The target was a type II toxin-antitoxin system death-on-curing family toxin from an unclassified Lysinibacillus.

Target sequence: MINRLSVQEVIGLHEIVAQFAPKETTGVKNLGSLESAVNKMDAGFGDFELYPSVIEKAAALVWGITKAHAFHNANKRTALICLDVFLEINGYQLNFGEKEAEDLIVDIAEDRFGSNEVSRSLVEYLFEKTIKKEIE

Starting minibinder sequence: MKLDINDPRVQRAAEKLGRLLDAYDPGGNVSANFDSPEAYRQALAKALVFLDQIAERNGVRSFARRLLAQ

Backbone model:
Amino acid sequence: MINRLSVQEVIGLHEIVAQFAPKETTGVKNLGSLESAVNKMDAGFGDFELYPSVIEKAAALVWGITKAHAFHNANKRTALICLDVFLEINGYQLNFGEKEAEDLIVDIAEDRFGSNEVSRSLVEYLFEKTIKKEIE
Amino acid sequence: MKLDINDPRVQRAAEKLGRLLDAYDPGGNVSANFDSPEAYRQALAKALVFLDQIAERNGVRSFARRLLAQ
Repeated sequence: MINRLSVQEVIGLHEIVAQFAPKETTGVKNLGSLESAVNKMDAGFGDFELYPSVIEKAAALVWGITKAHAFHNANKRTALICLDVFLEINGYQLNFGEKEAEDLIVDIAEDRFGSNEVSRSLVEYLFEKTIKKEIE
Repeated sequence: MKLDINDPRVQRAAEKLGRLLDAYDPGGNVSANFDSPEAYRQALAKALVFLDQIAERNGVRSFARRLLAQ
């Protein structure tokens, strides 16, 4: 069974990362866009899932939050913390540093993985950069 | 065991995290956004508790609990 973040948990993670930013408007700008982004990992047709694996769902999540711009600020930081927590609760961790994490989100925002959909190259990148943790 | 923000161990973990983050912020830019060092520590403690709640719900040991073990 693949563990998920709820929309409310994503909002809570946003509130966490937004606290440490300068005095800026925070919070949800577009709840519908946020809900769509969080639920993108469950997209499919009938019983067919577009993103059946943990890594594919992680790609959908980070892409969705980055592209949706559903918060007033801290959208990139929110996408990163959600990706990290989602992988962690499913027994994985990202095997890259802060620079690579920042570059990933910038690359998604600038359509370097493609503009219209969660790309195969994004999934392959995350698969390469993700390692399985021992369950504690 | 549910983490409590008022637990002295959680408060000490928040202090450790704060000192670590301050080492990477020599100008004090992040901590200066808060009214006091205590407000900054409380924000960190709240973050640790929230992350632990998500981890515990999913049967995973949180970063916060690893800090508490140090």

All structures and binding outcomes described here were computed, and none was measured.

## Variant 1

The binder mutations Y40->V and F50->M, both in helix 2, decreased predicted affinity relative to the starting design and were dropped. Y40 had rested against target F20, whereas the shorter valine made no lasting contact. M50 kept the phenylalanine's contacts with target G12, L13 and I16 and added E9. Elsewhere, binder V30 and A43 left target F20 as binder L21 reached it. Disturbed packing around F20 was a plausible cause, although neither mutation was tested alone.

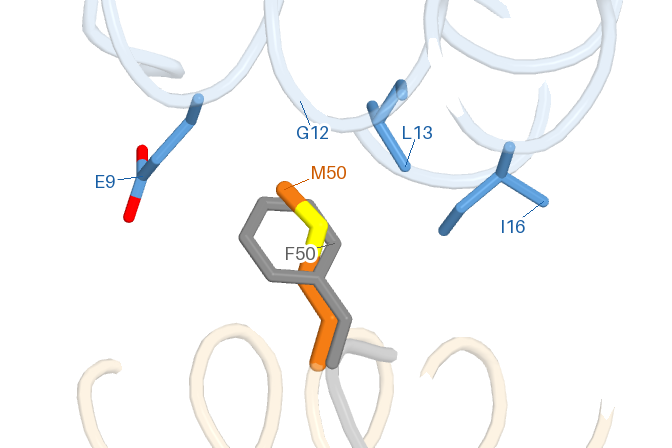
Binder F50->M is shown with the old side chain in gray, the new one in orange, and target E9, G12, L13 and I16 in blue. These views use one predicted model apiece and draw its polar contacts as dashes; the description keeps to bonds found in a majority of the models.

## Variant 2

With I54->F in helix 2, the binder scored far below the starting design. The isoleucine had lain against target E9 and L13, but the variant could not be placed reliably on the target. An aromatic ring may have been too bulky for this site.

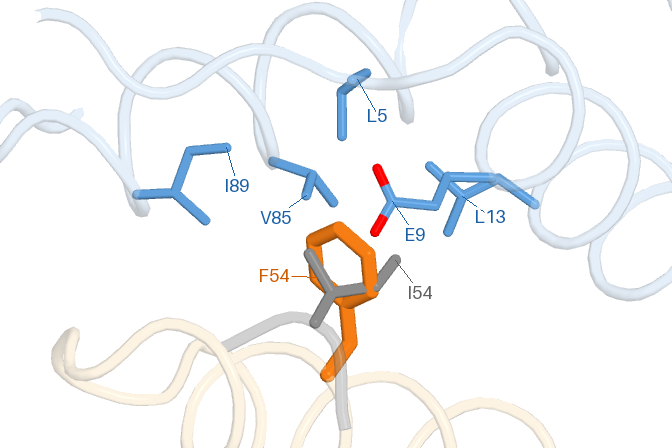
Binder I54->F is shown with target L5, E9, L13, V85 and I89.

## Variant 3

Combining L44->V in the binder's helix 2 with V60->I in the following loop left predicted affinity about the same, so the starting design was retained. V44 still touched target F20, and I60 kept the contact with target I89 while extending to E88. Both exchanges preserved a branched aliphatic side chain, which probably explained why they were tolerated.

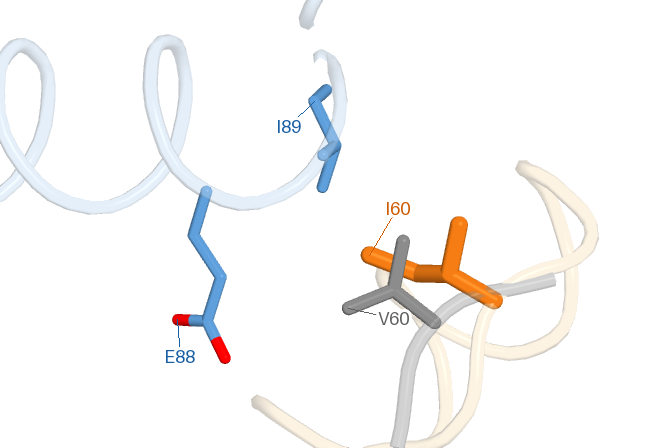
Binder V60->I is shown beside target E88 and I89.

## Variant 4

L20->R in helix 1 and V49->A in helix 2 together gave a better predicted binder, and both were carried forward. Binder L20 had made no persistent contact, whereas the long, positively charged arginine formed salt bridges with target D84 and E88. Position 49 engaged the target neither before nor after. Binder Y24 also gained packing against target L80 and a hydrogen bond to D84, and binder L21 reached target F20, while binder N58 lost target I89. Charge complementarity with the acidic patch was the likeliest explanation, but an indirect contribution from A49 could not be excluded.

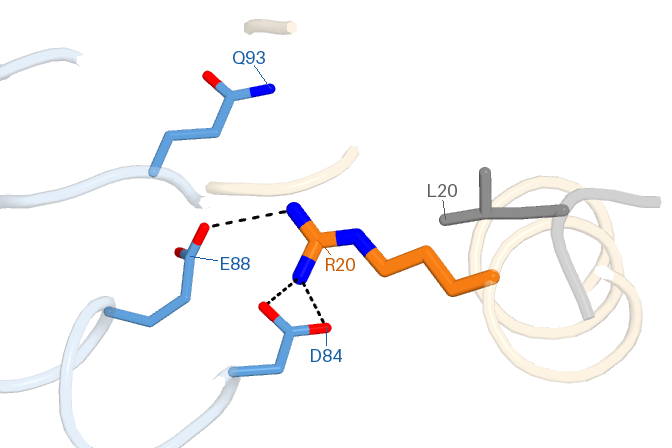
Binder L20->R is shown with target D84, E88 and Q93, with the old binder superimposed on the new pose.

## Variant 5

The modelled interaction became weaker with A23->Y in the binder's helix 1 and F34->Y in the following loop, and neither was kept. A23 had only grazed target G97, E98 and A101, whereas tyrosine lay against these and F96. Y34 preserved the contact with target F20, but neighbouring binder N33 lost target A21. These contacts did not clearly explain the decline, which came despite broader packing at position 23.

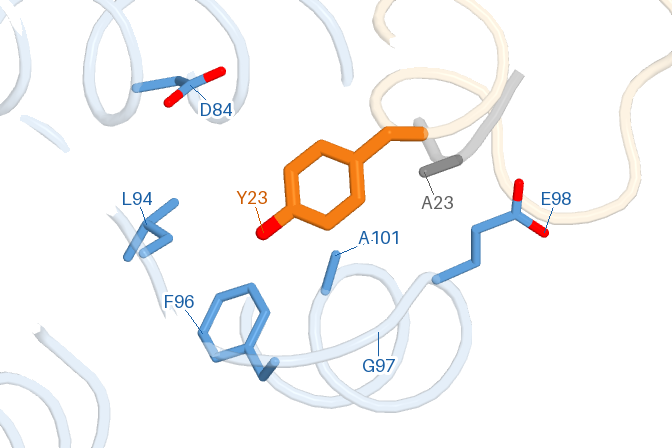
Binder A23->Y is shown with target D84, L94, F96, G97, E98 and A101.

## Variant 6

The binder loop mutation V30->I scored about level with the best design so far and was not adopted. Isoleucine touched target F20, as valine had. Nearby, binder D25 gained packing against target R77, while binder N33 lost target A21. The extra carbon appeared to fit without offering a clear advantage.

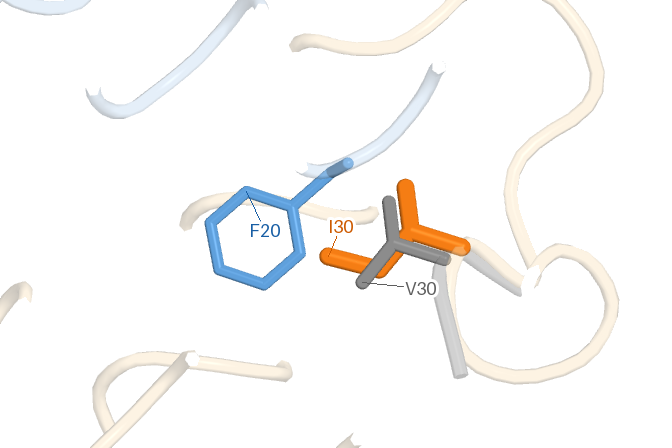
Binder V30->I is shown next to target F20.

## Variant 7

Predicted affinity decreased sharply with I54->E in the binder's helix 2. In the best design so far, I54 sat among target L5, E9, L13 and V85, but the glutamate variant had no dependable binding geometry. A carboxylate would be costly to bury among these mostly nonpolar residues and could be repelled by target E9. Together with variant 2, this suggested that the site was sensitive to both shape and polarity.

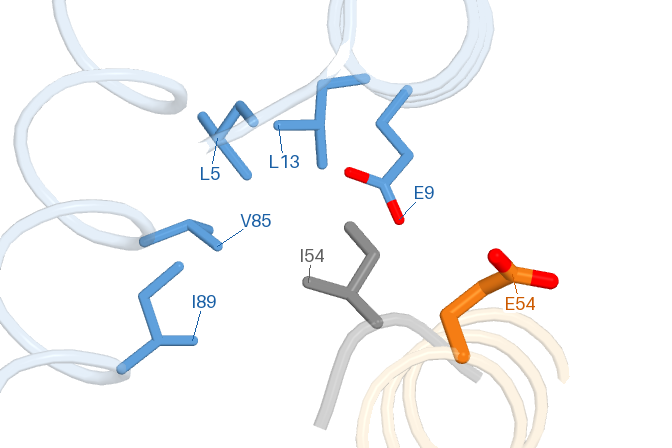
Binder I54->E is shown with target L5, E9, L13, V85 and I89, with the variant superimposed on the earlier design's pose.

## Variant 8

A binder carrying D25->S, in the loop after helix 1, outperformed the best design so far in silico and replaced it. The aspartate had formed a salt bridge with target R77, whereas serine only brushed R77 and E98. Farther away, binder R66 gained contact with target E88, and binder Q70 with target Q93. The salt bridge may not have repaid the cost of holding a negative charge near target E98, a cost that a small neutral residue would avoid.

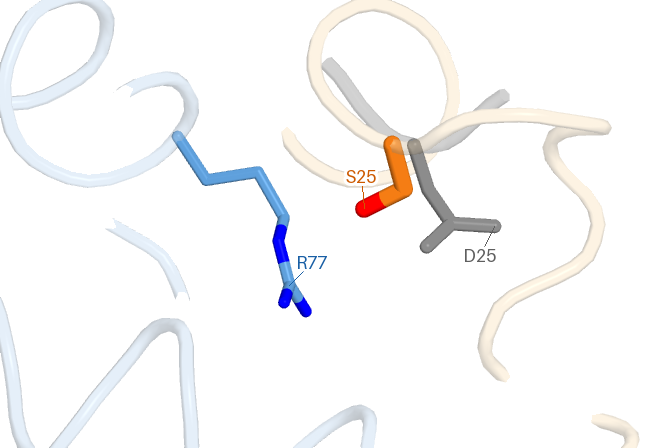
Binder D25->S is shown beside target R77.

## Variant 9

I54->Y in helix 2, paired with V60->L in the following loop, produced a far poorer predicted binder and was discarded. Binder I54 had contacted target L5, E9, L13 and V85, while binder V60 had lightly touched target N3 and I89. The variant's placement was too uncertain to assign new contacts. The resemblance to I54->F pointed to the aromatic ring, although the effect of L60 was not separated.

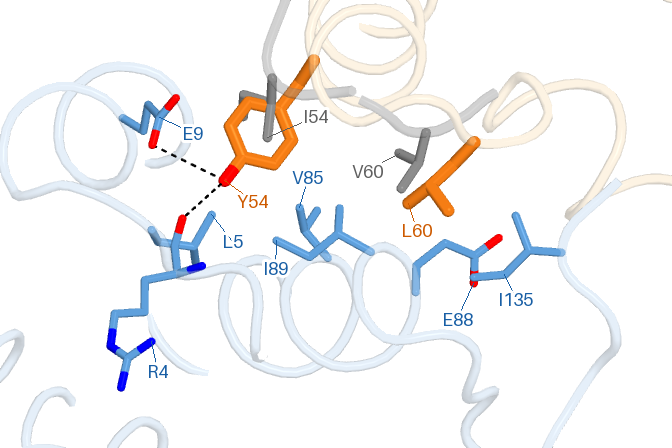
Binder I54->Y and V60->L are shown with target residues including L5, E9, V85, E88 and I89.

## Variant 10

A23->R in the binder's helix 1 made little difference to predicted affinity, and alanine was retained. Where alanine had only skimmed the surface, arginine lay against target G97 and E98 and hydrogen-bonded to the backbone of F96. However, binder Y24 lost contact with target A101, and binder Q70 with target Q93. The gains and losses may have cancelled.

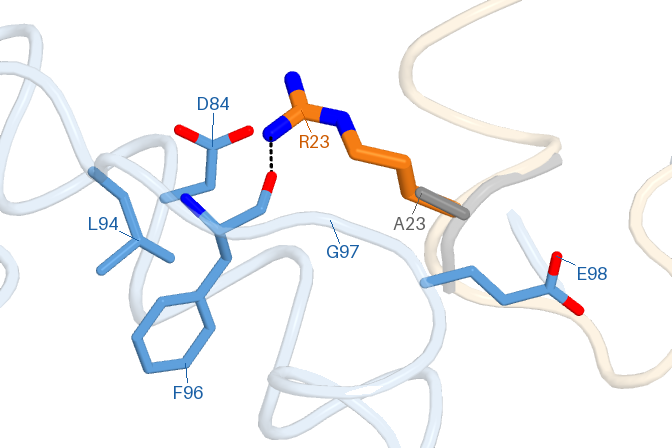
Binder A23->R is shown with target D84, L94, F96, G97 and E98.

## Variant 11

The binder with the loop mutations V30->A and N33->E underperformed in silico and was set aside. A30 still touched target F20, though with less nonpolar surface than valine. N33 had hydrogen-bonded to the backbone of target F20 and rested against P22; E33 touched F20, A21 and P22 but lacked that bond. Unlike asparagine, a charged glutamate side chain cannot donate a hydrogen bond. Either this loss or the smaller residue at position 30 could have been responsible.

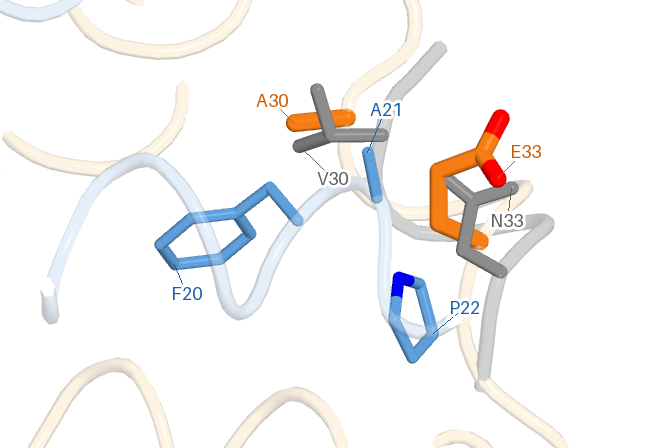
Binder N33->E and V30->A are shown with target F20, A21 and P22.

## Variant 12

Predicted affinity increased with A45->V in the binder's helix 2, and the mutation was carried forward. Neither alanine nor valine made sustained contact with the target, so the interface did not explain the gain. An effect on the binder's own packing was possible but not established.

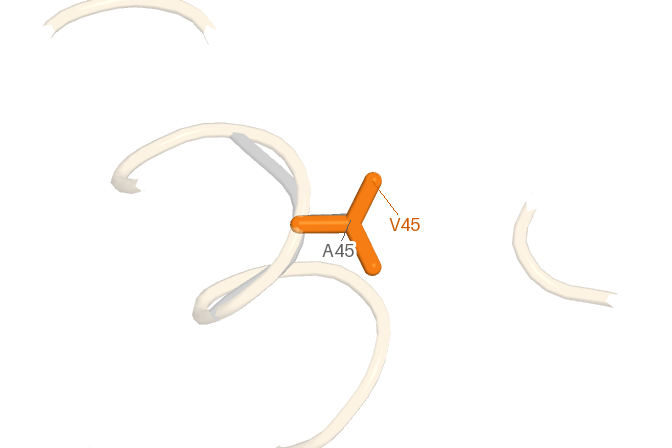
Binder A45->V is shown with no target residue near enough to be drawn.

## Variant 13

The modelled interaction grew stronger when the binder loop mutation V30->I was combined with R41->L in helix 2, and both were kept. I30 maintained the valine's contact with target F20, while neither residue at position 41 engaged the target steadily. Since V30->I alone had been neutral in variant 6, the gain may have come from L41 or from the combination in this newer background. The contacts offered no explanation.

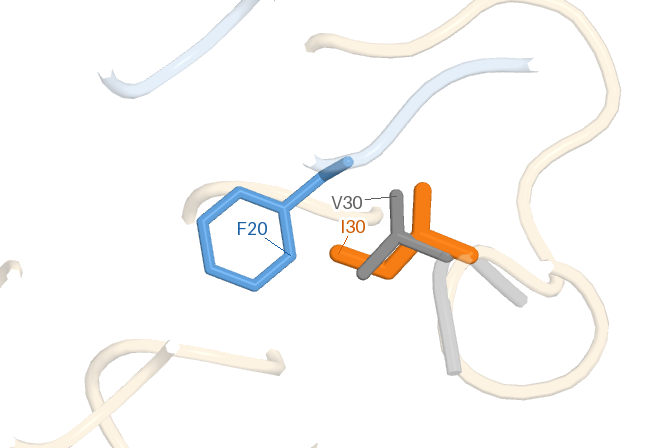
Binder V30->I is shown with target F20.

## Variant 14

With A43->R in helix 2, the binder performed much like the best design so far in silico and did not replace it. Alanine had touched target F20. Arginine kept that contact, extended to target Q19 and hydrogen-bonded to its backbone, while binder N33 lost target A21. The cost of ordering a long, flexible side chain may have offset the new bond.

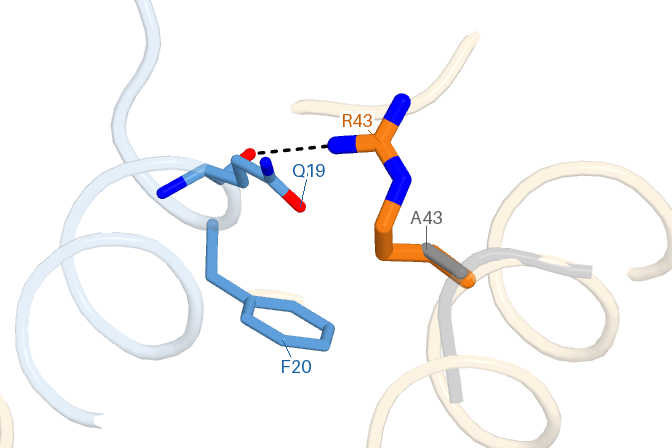
Binder A43->R is shown beside target Q19 and F20.

## Variant 15

R57->H in the binder's helix 2 and V60->H in the following loop caused a large decrease in predicted affinity and were rejected. R57 had lain against target E9, formed a salt bridge with it and hydrogen-bonded to the backbone of target R4. Histidine, which is shorter and mostly uncharged, made only a hydrogen bond to E9. H60 still touched target I89, as valine had. Loss of the arginine's interactions was the more evident explanation, although a polar ring beside target I89 may also have contributed.

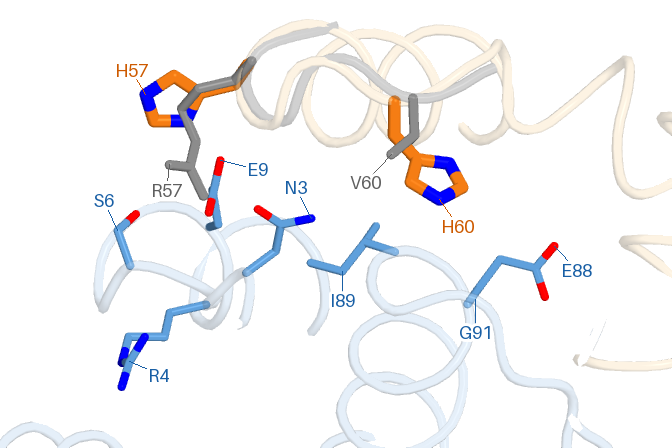
Binder V60->H and R57->H are shown with target residues including R4, E9, E88 and I89.

## Variant 16

A binder combining Y24->H in helix 1 with I54->Y in helix 2 scored far below the best design so far. Y24 had contacted target L80, D84 and A101 and hydrogen-bonded to D84, while I54 had occupied the site at target L5, E9, L13 and V85. No trustworthy arrangement of the complex emerged. Every other variant that replaced I54 had behaved likewise, so this result said little about H24 itself.

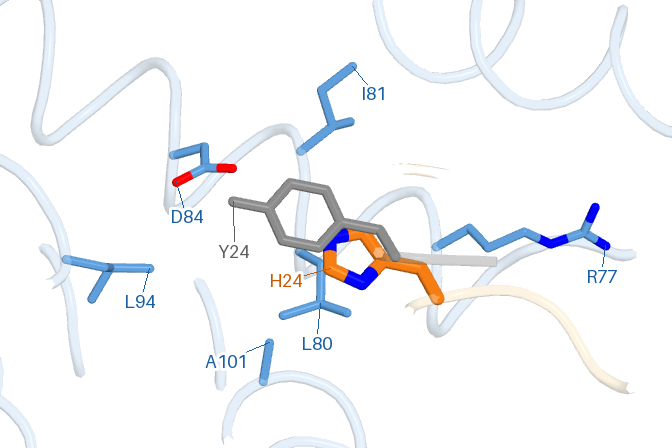
Binder Y24->H is shown with target R77, L80, I81, D84, L94 and A101.

## Variant 17

L44->I in helix 2 and F63->Q in helix 3 gave a poorer predicted binder, and neither was retained. Binder I44 preserved the leucine's contact with target F20. Binder F63 had covered target V85, E88 and I89, whereas glutamine made only a glancing contact with E88. Lost hydrophobic packing at position 63 was the likelier cause, particularly as position 44 had accepted valine in variant 3, but the mutations were not tested separately.

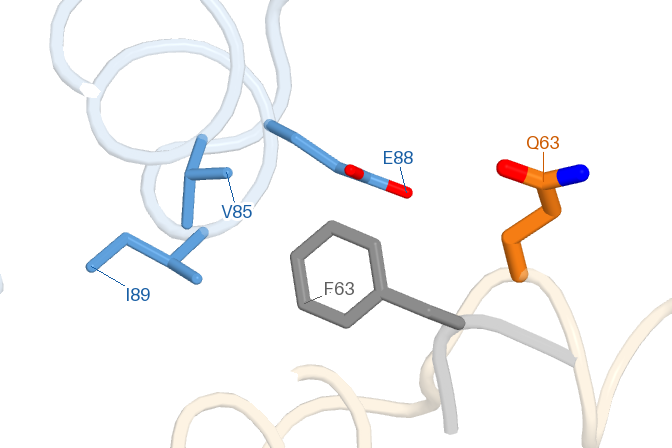
Binder F63->Q is shown with target V85, E88 and I89.

## Variant 18

Y24->V in the binder's helix 1 made the modelled interaction much weaker, so tyrosine stayed. Valine still touched target L80 but lost the packing against D84 and A101 and the hydrogen bond to D84. This single mutation isolated the importance of Y24, which probably lay in a ring long enough to span the surface and a hydroxyl able to pair with the target's carboxylate.

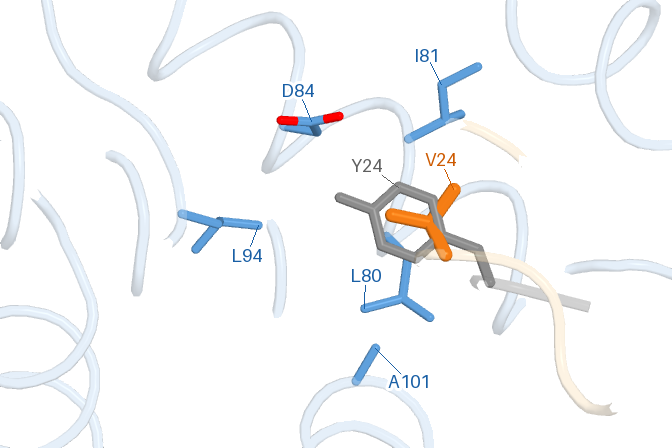
Binder Y24->V is shown with target L80, I81, D84, L94 and A101.

## The final design

The best design overall was variant 13, which carried L20->R, D25->S, V30->I, R41->L, A45->V and V49->A. It was a far better predicted binder than the starting design, and its interface was modelled with confidence.

Final sequence: MKLDINDPRVQRAAEKLGRRLDAYSPGGNISANFDSPEAYLQALVKALAFLDQIAERNGVRSFARRLLAQ

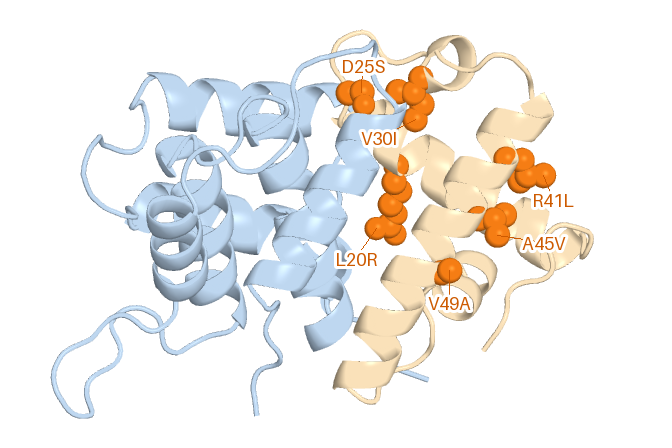
The final complex is shown with the target in pale blue, the binder in pale orange, and side chains that differ from the start as orange spheres.

## What the predictions favored

The predictions favored close hydrophobic packing against the target's helices. Binder I54 appeared especially demanding: its site at target L5, E9, L13 and V85 suited isoleucine, and every variant with an aromatic or acidic residue there fared far worse. Binder A47 and F50 continued the nonpolar surface to target I16, while aliphatic V60 and aromatic F63 covered target I89. Target F20 was surrounded by binder L21, I30, F34, Y40, A43 and L44, with the amide of binder N33 bonding to its backbone.

Around this surface, the models preferred partners for the target's acidic residues: arginine at binder position 57 for target E9, arginine at 20 for target D84 and E88, and tyrosine at 24 for target D84 and the adjacent nonpolar surface. Neutral serine was preferred to aspartate at binder position 25, and valine to alanine at 45, outside the interface.

The predictions argued most clearly against placing a ring or negative charge at binder position 54 and against shortening Y24. Paired mutations also cautioned against giving up the charge of binder R57, the rings of Y40 and F63, or the amide of N33. Larger residues at binder positions 23 and 43 added contacts, but no variant carrying them improved predicted affinity.